# Fitting a minibinder to a putative pre-16S rRNA nuclease

How should a small protein cover a surface that mixes oily side chains, exposed backbone and charged groups? That is the problem posed by this largely helical site on a bacterial putative pre-16S rRNA nuclease. Here we compare variants of an 85-residue minibinder against it. All structures and binding outcomes are computed predictions, not measurements.

Target sequence: MKYLGVDFGMKRAGLAVSQGQLATPWKTVEGKGWLDLAEKISQIVSEENFEKIVVGLPEGQMGKKVQKFINLLLKKSLDVVSADETLTSKGAFKLMITTGKGKEKRKSDDAVAAALILQNYLDELTG

Starting binder: SKKIKEEKKILIGFMLAIGKAFIDKHKDDPKYQDFIEEILKLKNKDEKVTKILDLLEFYAINVNSKFALHFVRQQAKRMKFFLSQ

Here is the predicted structure of the unmutated complex.
Amino acid sequence: MKYLGVDFGMKRAGLAVSQGQLATPWKTVEGKGWLDLAEKISQIVSEENFEKIVVGLPEGQMGKKVQKFINLLLKKSLDVVSADETLTSKGAFKLMITTGKGKEKRKSDDAVAAALILQNYLDELTG
Amino acid sequence: SKKIKEEKKILIGFMLAIGKAFIDKHKDDPKYQDFIEEILKLKNKDEKVTKILDLLEFYAINVNSKFALHFVRQQAKRMKFFLSQ
């Protein structure tokens, strides 16, 4: 099965890929806003024949916006699942690599974050 | 085999990316400085990834994240398997 992992933001998303048990950071996609970004990701899903999309779902206000993105993909009949980041408790899982201060998250961090999300999902499938 | 070599390359690339991001974030934290210095001196990718996994396990224990610890230990098991081939 070909998987896409997504770390969705308002103007930028990190992407990761897997065709098996291992995730790989892939790239960052930029959009003019969340709707433009969602459409670009939807086009990538179709063009690359991704069969399942795994989207990280954070807590709070960002989580509400990510849920709108997930709902748009579901309306397009895409196979989308959310990876609830609250299950990582204390947020330490993504905090291993995210830049915490004064600057926007770097683009390479986005793709690595998506790979962490996807790898954790794949590991849960196998037990 | 060809599949095992390909999977090892994927895991190495993934772990090197995580390690670089971790080091960039935590380079000023005295708890991790000895680990980071050792990793930066290593030239062999297999040794680098092994030490990165040791560092991430130490981090997961320090922040008391059972979830991160389980994730890191799963990747360490994969790496150990690849090194034994």

The binder meets the site mainly with helices 1 and 4, assisted by helix 3. It covers hydrophobic target residues such as L22, F93, M96 and L116, and reaches the acidic D123. Each candidate makes one edit to the best design so far, and only improvements carry forward.

Candidate 1. V63A trims a helix 3 valine that only grazes target A92. Would this variant be predicted to bind less well than the starting design? Prediction: No, about as well. Alanine grazes A92 too, so the missing methyl groups probably contribute little. Valine stays.

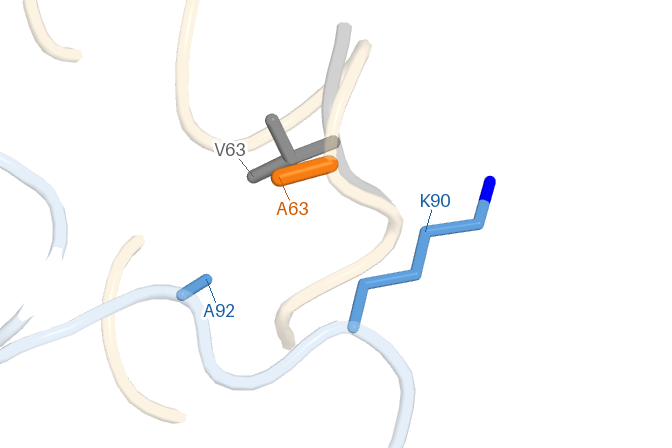
V63A near target K90 and A92, with the old side chain gray, the new one orange and target residues blue. Throughout, dashed lines are the polar contacts of just the one model drawn; the text goes by what most predictions agree on, which may be fewer bonds.

Candidate 2. Q74R replaces a helix 4 glutamine that just brushes target D123. Does the modelled binder hold on any differently? Prediction: Yes, it holds on better. Arginine lies against D123, forms a salt bridge with it and hydrogen bonds to target N120. Its length and positive charge likely suit this acidic patch, and Q74R carries forward.

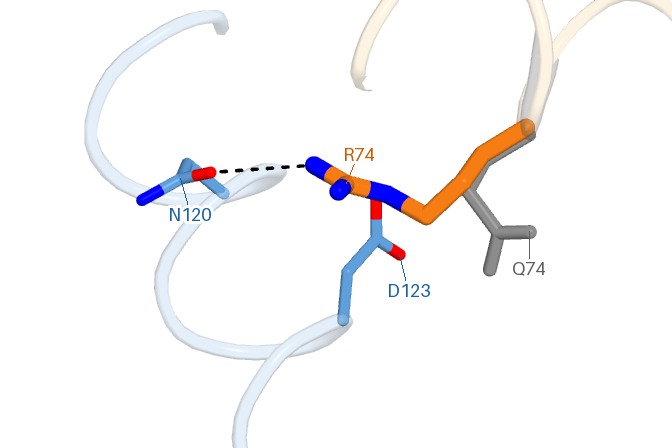
Q74R beside target N120 and D123.

Candidate 3. Imagine changing only that arginine, the partner of target N120 and D123, with R74K. How would computed affinity compare? Prediction: Roughly unchanged. Lysine still rests against D123, trading the salt bridge and the N120 bond for a hydrogen bond to the backbone of target G127. Either long, positive side chain seems to serve, and arginine stays.

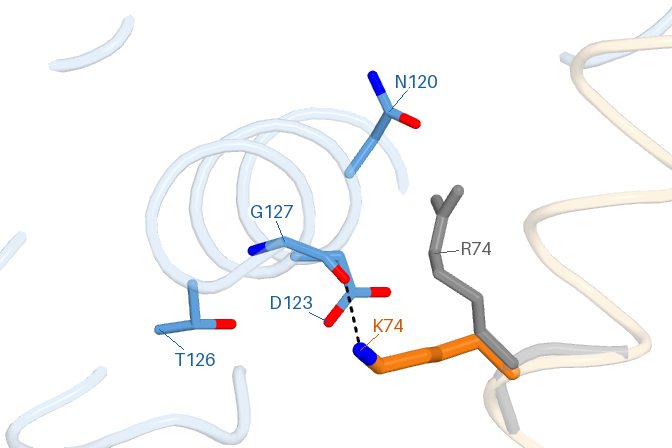
R74K with target N120, D123, T126 and G127.

Candidate 4. F14N puts asparagine in helix 1, where phenylalanine nestles against target P25, A115, L116 and Q119. Is the edit expected to enhance affinity, reduce it or be neutral? Prediction: Strongly affinity-reducing. No reliable bound arrangement emerges, so new contacts cannot be described. A small polar amide is presumably a poor substitute on this mostly hydrophobic surface, and the edit is dropped.

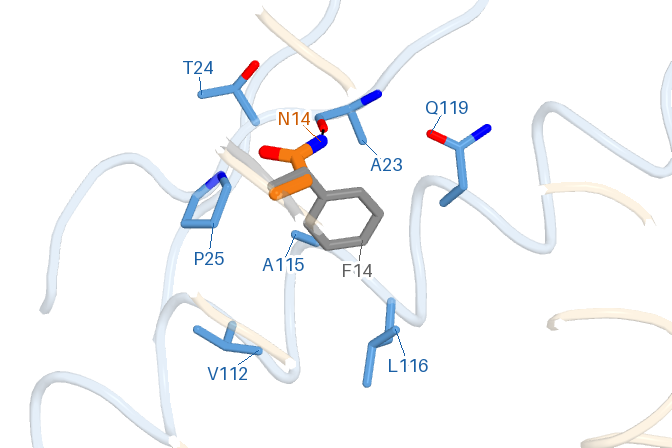
F14N among target residues including P25, A115, L116 and Q119.

Candidate 5. K25M replaces a helix 1 lysine that leans on target I97 and T98 and hydrogen bonds to the backbone of L95 and T98. Is modelled binding tighter or looser than in the best design so far? Prediction: Looser. Methionine touches target T98 and T99, but its side chain cannot donate hydrogen bonds, which probably explains the loss. Lysine stays.

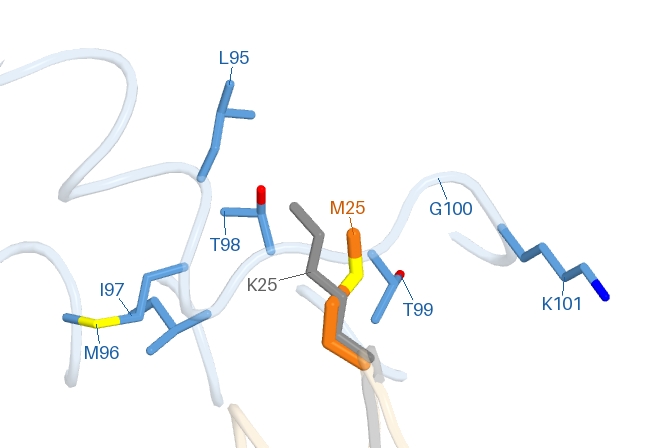
K25M beside the target stretch from L95 to K101.

Candidate 6. V63I enlarges the helix 3 valine that skims target A92. What happens to predicted affinity? Prediction: It holds steady. Isoleucine finds no consistent target contact. Elsewhere, binder K25 and H26 gain contacts with target L95, while binder K27 nears the similarly charged target K105. Position 63 appears peripheral, and valine remains.

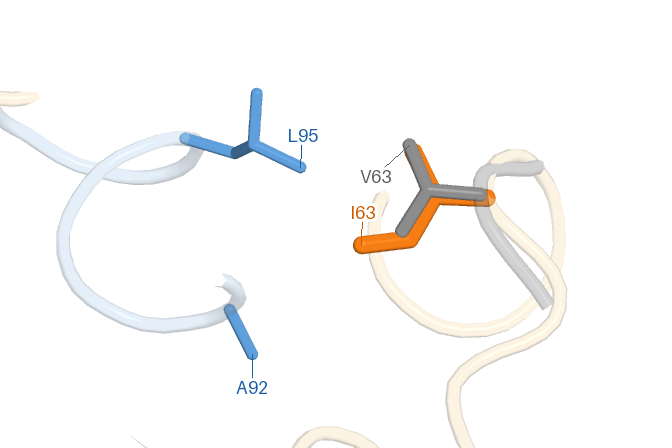
V63I near target A92 and L95.

Candidate 7. Q75H alters a helix 4 glutamine that hydrogen bonds to target D123. Would this variant be expected to bind less well? Prediction: Yes, far less well. The binder's placement on the target becomes uncertain. Histidine can form hydrogen bonds, but its rigid ring may fail to reproduce the reach and geometry of glutamine, which is retained.

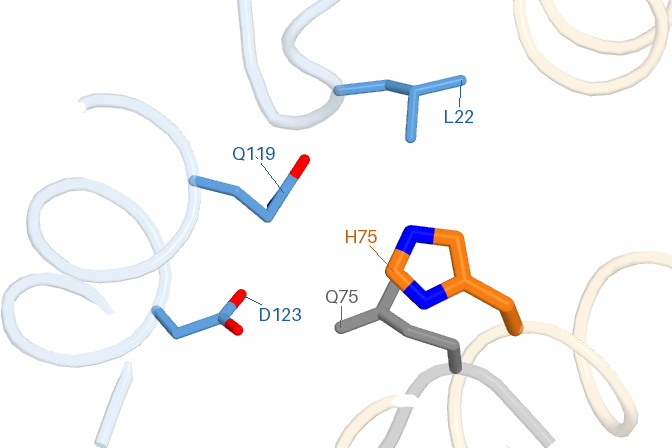
Q75H with target L22, Q119 and D123.

Candidate 8. R74N shortens the helix 4 side chain that pairs with target D123 and hydrogen bonds to N120. Does the binder's computed hold change? Prediction: Yes, it weakens. Asparagine makes only glancing contact with D123. Like the original glutamine, it lacks the length and charge that seem useful here, so arginine stays.

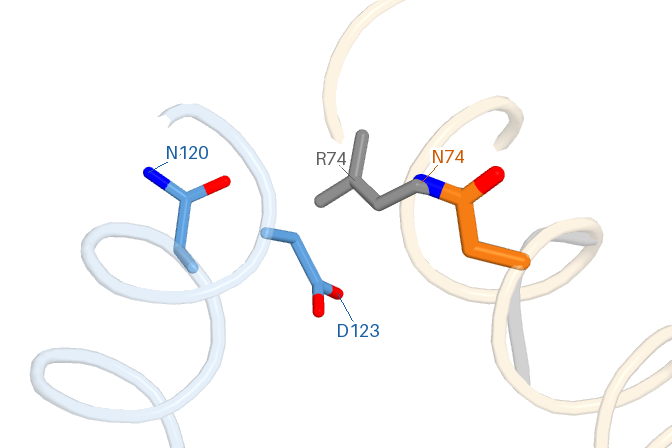
R74N beside target N120 and D123.

Candidate 9. Picture a version differing only by F67M, at a helix 4 ring that contacts target S89, K90, F93 and N120. How would modelled affinity compare? Prediction: Comparable. Methionine settles against target T88 instead, and binder R74 gains a hydrogen bond to the backbone of target D123. The ring's contacts look replaceable, but without an improvement, phenylalanine remains.

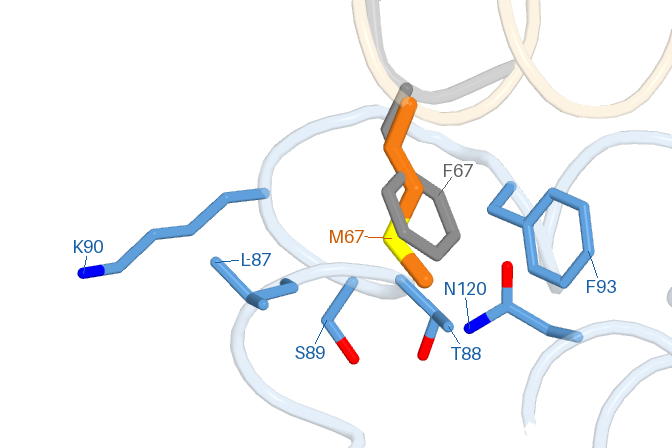
F67M among target residues including T88, S89, K90, F93 and N120.

Candidate 10. I10Y introduces tyrosine where a helix 1 isoleucine rests on target loop residue L22. Is its predicted effect enhancing, reducing or neutral? Prediction: Affinity-reducing, by a large margin. The complex is too uncertain to read contacts from. A bulky ring with a polar tip may not fit beside this loop, and isoleucine is kept.

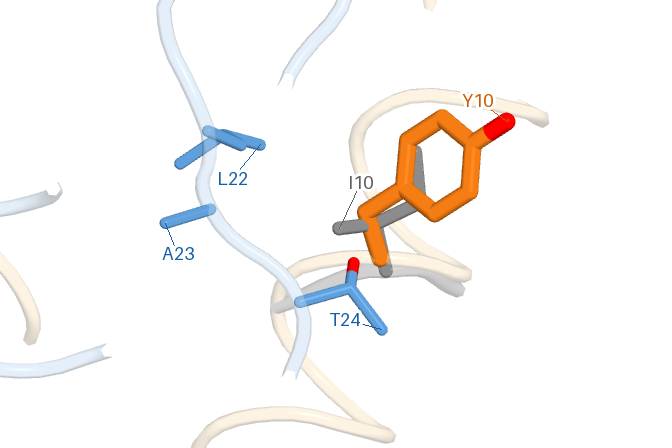
I10Y beside target L22, A23 and T24.

Candidate 11. A68I enlarges a helix 4 alanine that touches target F93. Is this a tighter or looser binder in the model? Prediction: Much tighter. Isoleucine keeps F93 and also reaches target A92 and M96, while binder D24 gains contact with target K105. The larger hydrocarbon probably fills spare room and shields more oily surface from water. A68I joins Q74R in the best design so far.

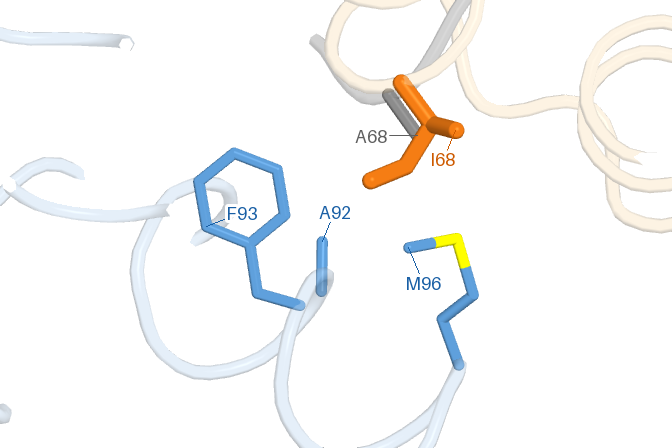
A68I with target A92, F93 and M96.

Candidate 12. L11F exchanges a helix 1 leucine lying against target L22 for phenylalanine. What happens to computed affinity? Prediction: It rises. The ring meets the same leucine and may cover it better. Meanwhile, binder R74 switches its salt bridge from target D123 to E124 and bonds to the G127 backbone, and binder F14 loses target P25. These contacts do not single out a cause. L11F carries forward.

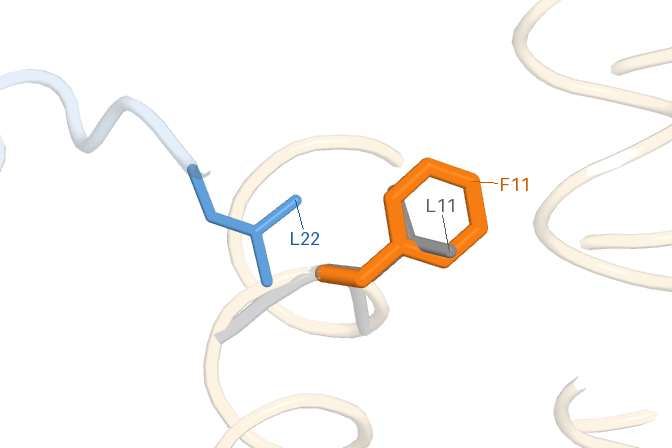
L11F beside target L22.

Candidate 13. F14Y adds a hydroxyl to the helix 1 ring now resting on target A115, L116 and Q119. Would predicted binding be weaker than in the best design so far? Prediction: Yes, much weaker. Tyrosine retains A115 and Q119 but loses L116. The likely difficulty is accommodating a polar hydroxyl in a snug hydrophobic spot. Phenylalanine stays.

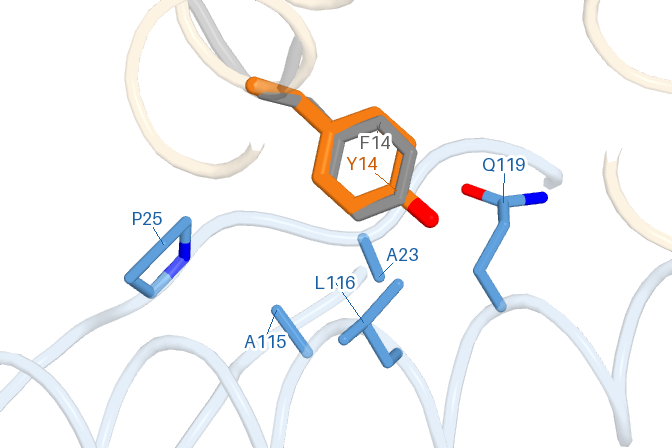
F14Y with target A23, P25, A115, L116 and Q119.

Candidate 14. F14L swaps that same ring, against target A115, L116 and Q119, for leucine. Does the modelled hold differ? Prediction: Not really. Leucine keeps only Q119, and binder R74 loses its bond to target G127. Losing L116 therefore cannot alone explain the tyrosine result, and staying nonpolar seems more important than staying aromatic. The edit is not adopted.

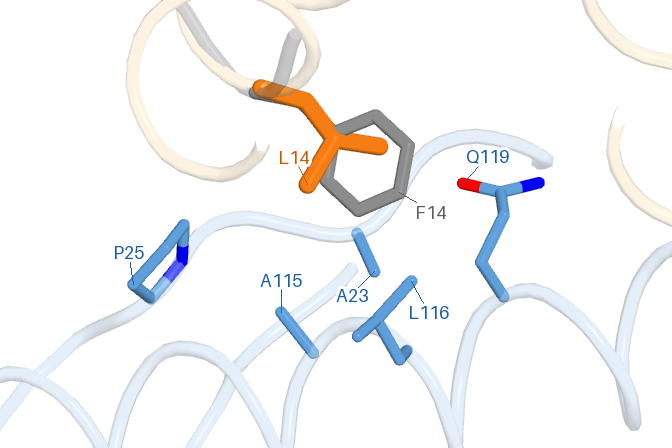
F14L with target A23, P25, A115, L116 and Q119.

Candidate 15. Suppose the only edit is D24E, lengthening a helix 1 aspartate that sits against target K105. How would expected affinity compare? Prediction: Roughly the same. Glutamate merely brushes target T99 and K105, and binder R74 gives up its bond to target G127. Extra reach apparently buys nothing here, so aspartate stays.

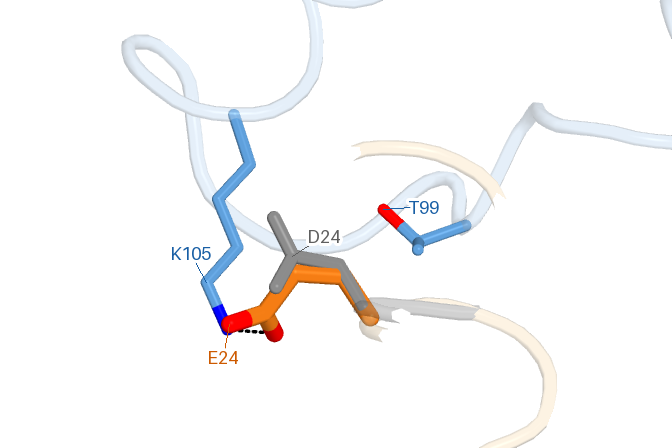
D24E near target T99 and K105.

Candidate 16. I18Y replaces a helix 1 isoleucine in contact with target L116. Should we expect it to enhance affinity, reduce it or leave it alone? Prediction: Sharply affinity-reducing. Tyrosine touches target M96 and I97 as well as L116, while binder R74 loses its bond to target G127. The wider contact does not explain the drop, though crowding or a buried hydroxyl might. Isoleucine remains.

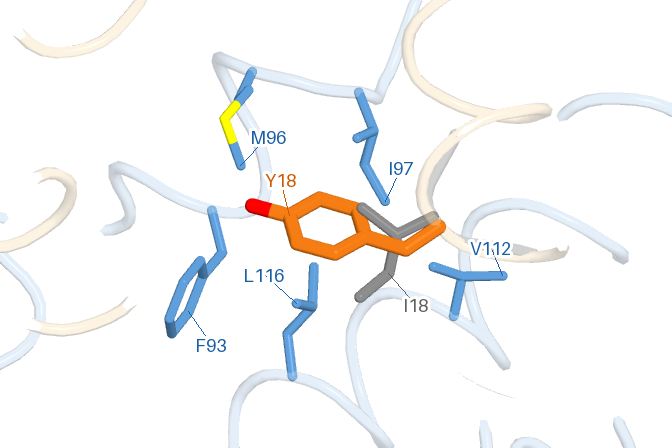
I18Y among target F93, M96, I97, V112 and L116.

Candidate 17. R74K returns in a new setting, with the helix 4 arginine now touching target D123, pairing with E124 and bonding to the G127 backbone. Is computed binding tighter or looser? Prediction: Neither. Lysine loses the backbone bond but preserves the D123 contact and the E124 salt bridge. This again suggests that charge and reach matter more than a particular hydrogen bond. Arginine stays.

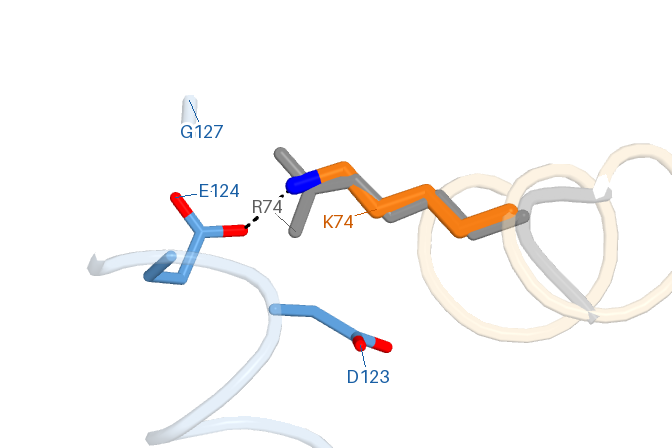
R74K with target D123, E124 and G127.

Candidate 18. F11Y adds a hydroxyl to the helix 1 phenylalanine lying on target L22. What happens to modelled affinity? Prediction: It holds steady. Tyrosine maintains the L22 contact, and its hydroxyl may have access to water that it would lack at binder position 14. Phenylalanine is retained.

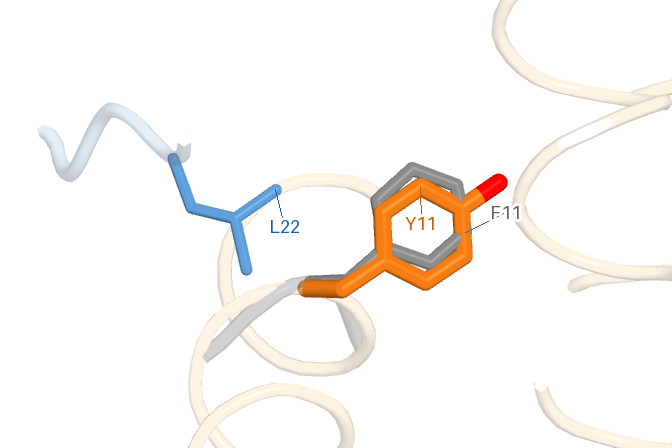
F11Y beside target L22.

Candidate 19. D24V removes the negative charge from the helix 1 residue touching target K105. Would this variant be predicted to bind less well? Prediction: No, about as well. Valine only skims target T99 and K105, and binder R74 loses its bond to target G127. The charge at position 24 seems dispensable, but with nothing gained, aspartate stays.

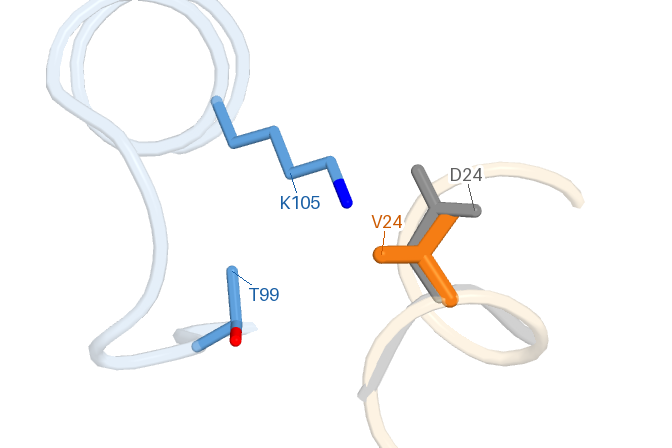
D24V near target T99 and K105.

The best design overall is candidate 12, which combines Q74R, A68I and L11F and is predicted to bind far better than the start.

Final binder: SKKIKEEKKIFIGFMLAIGKAFIDKHKDDPKYQDFIEEILKLKNKDEKVTKILDLLEFYAINVNSKFILHFVRRQAKRMKFFLSQ

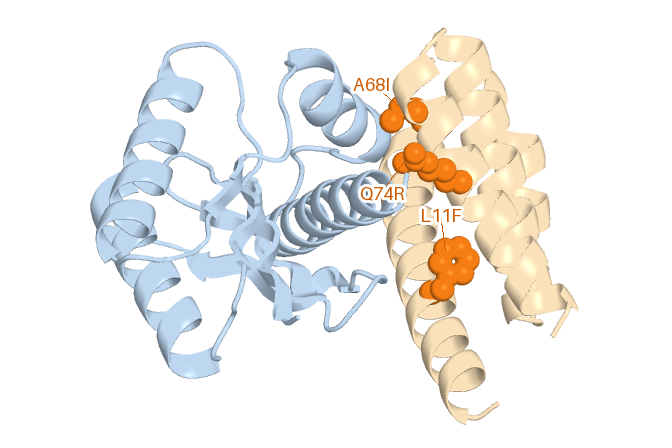
The final complex, with the target pale blue, the binder pale orange and the edited side chains F11, I68 and R74 as orange spheres.

What does this target want from a binder? The predictions favor a well-fitted hydrophobic center. Isoleucine at binder position 68, against target A92, F93 and M96, gives the largest gain. Position 14 suits a nonpolar phenylalanine or leucine, positions 10 and 18 suit isoleucine, and position 11 prefers an aromatic ring beside target L22. Binder F22, Y59 and F71 also line the modelled interface, though no edit tests them.

Around that center, the predictions favor specific polar partners: lysine at binder position 25 for the target backbone at L95 and T98, glutamine at 75 for target D123, and arginine or lysine at 74 for the acidic patch around D123 and E124. Binder R78, also untested, pairs with D123. Positions 24, 63 and 67 tolerate the substitutions tried.

The choices to avoid, by these predictions, are tyrosine at binder positions 10, 14 or 18, asparagine at 14 or 74, histidine at 75 and methionine at 25. Added bulk appears to help only where there is room for it, and touching more of the target does not by itself improve predicted binding.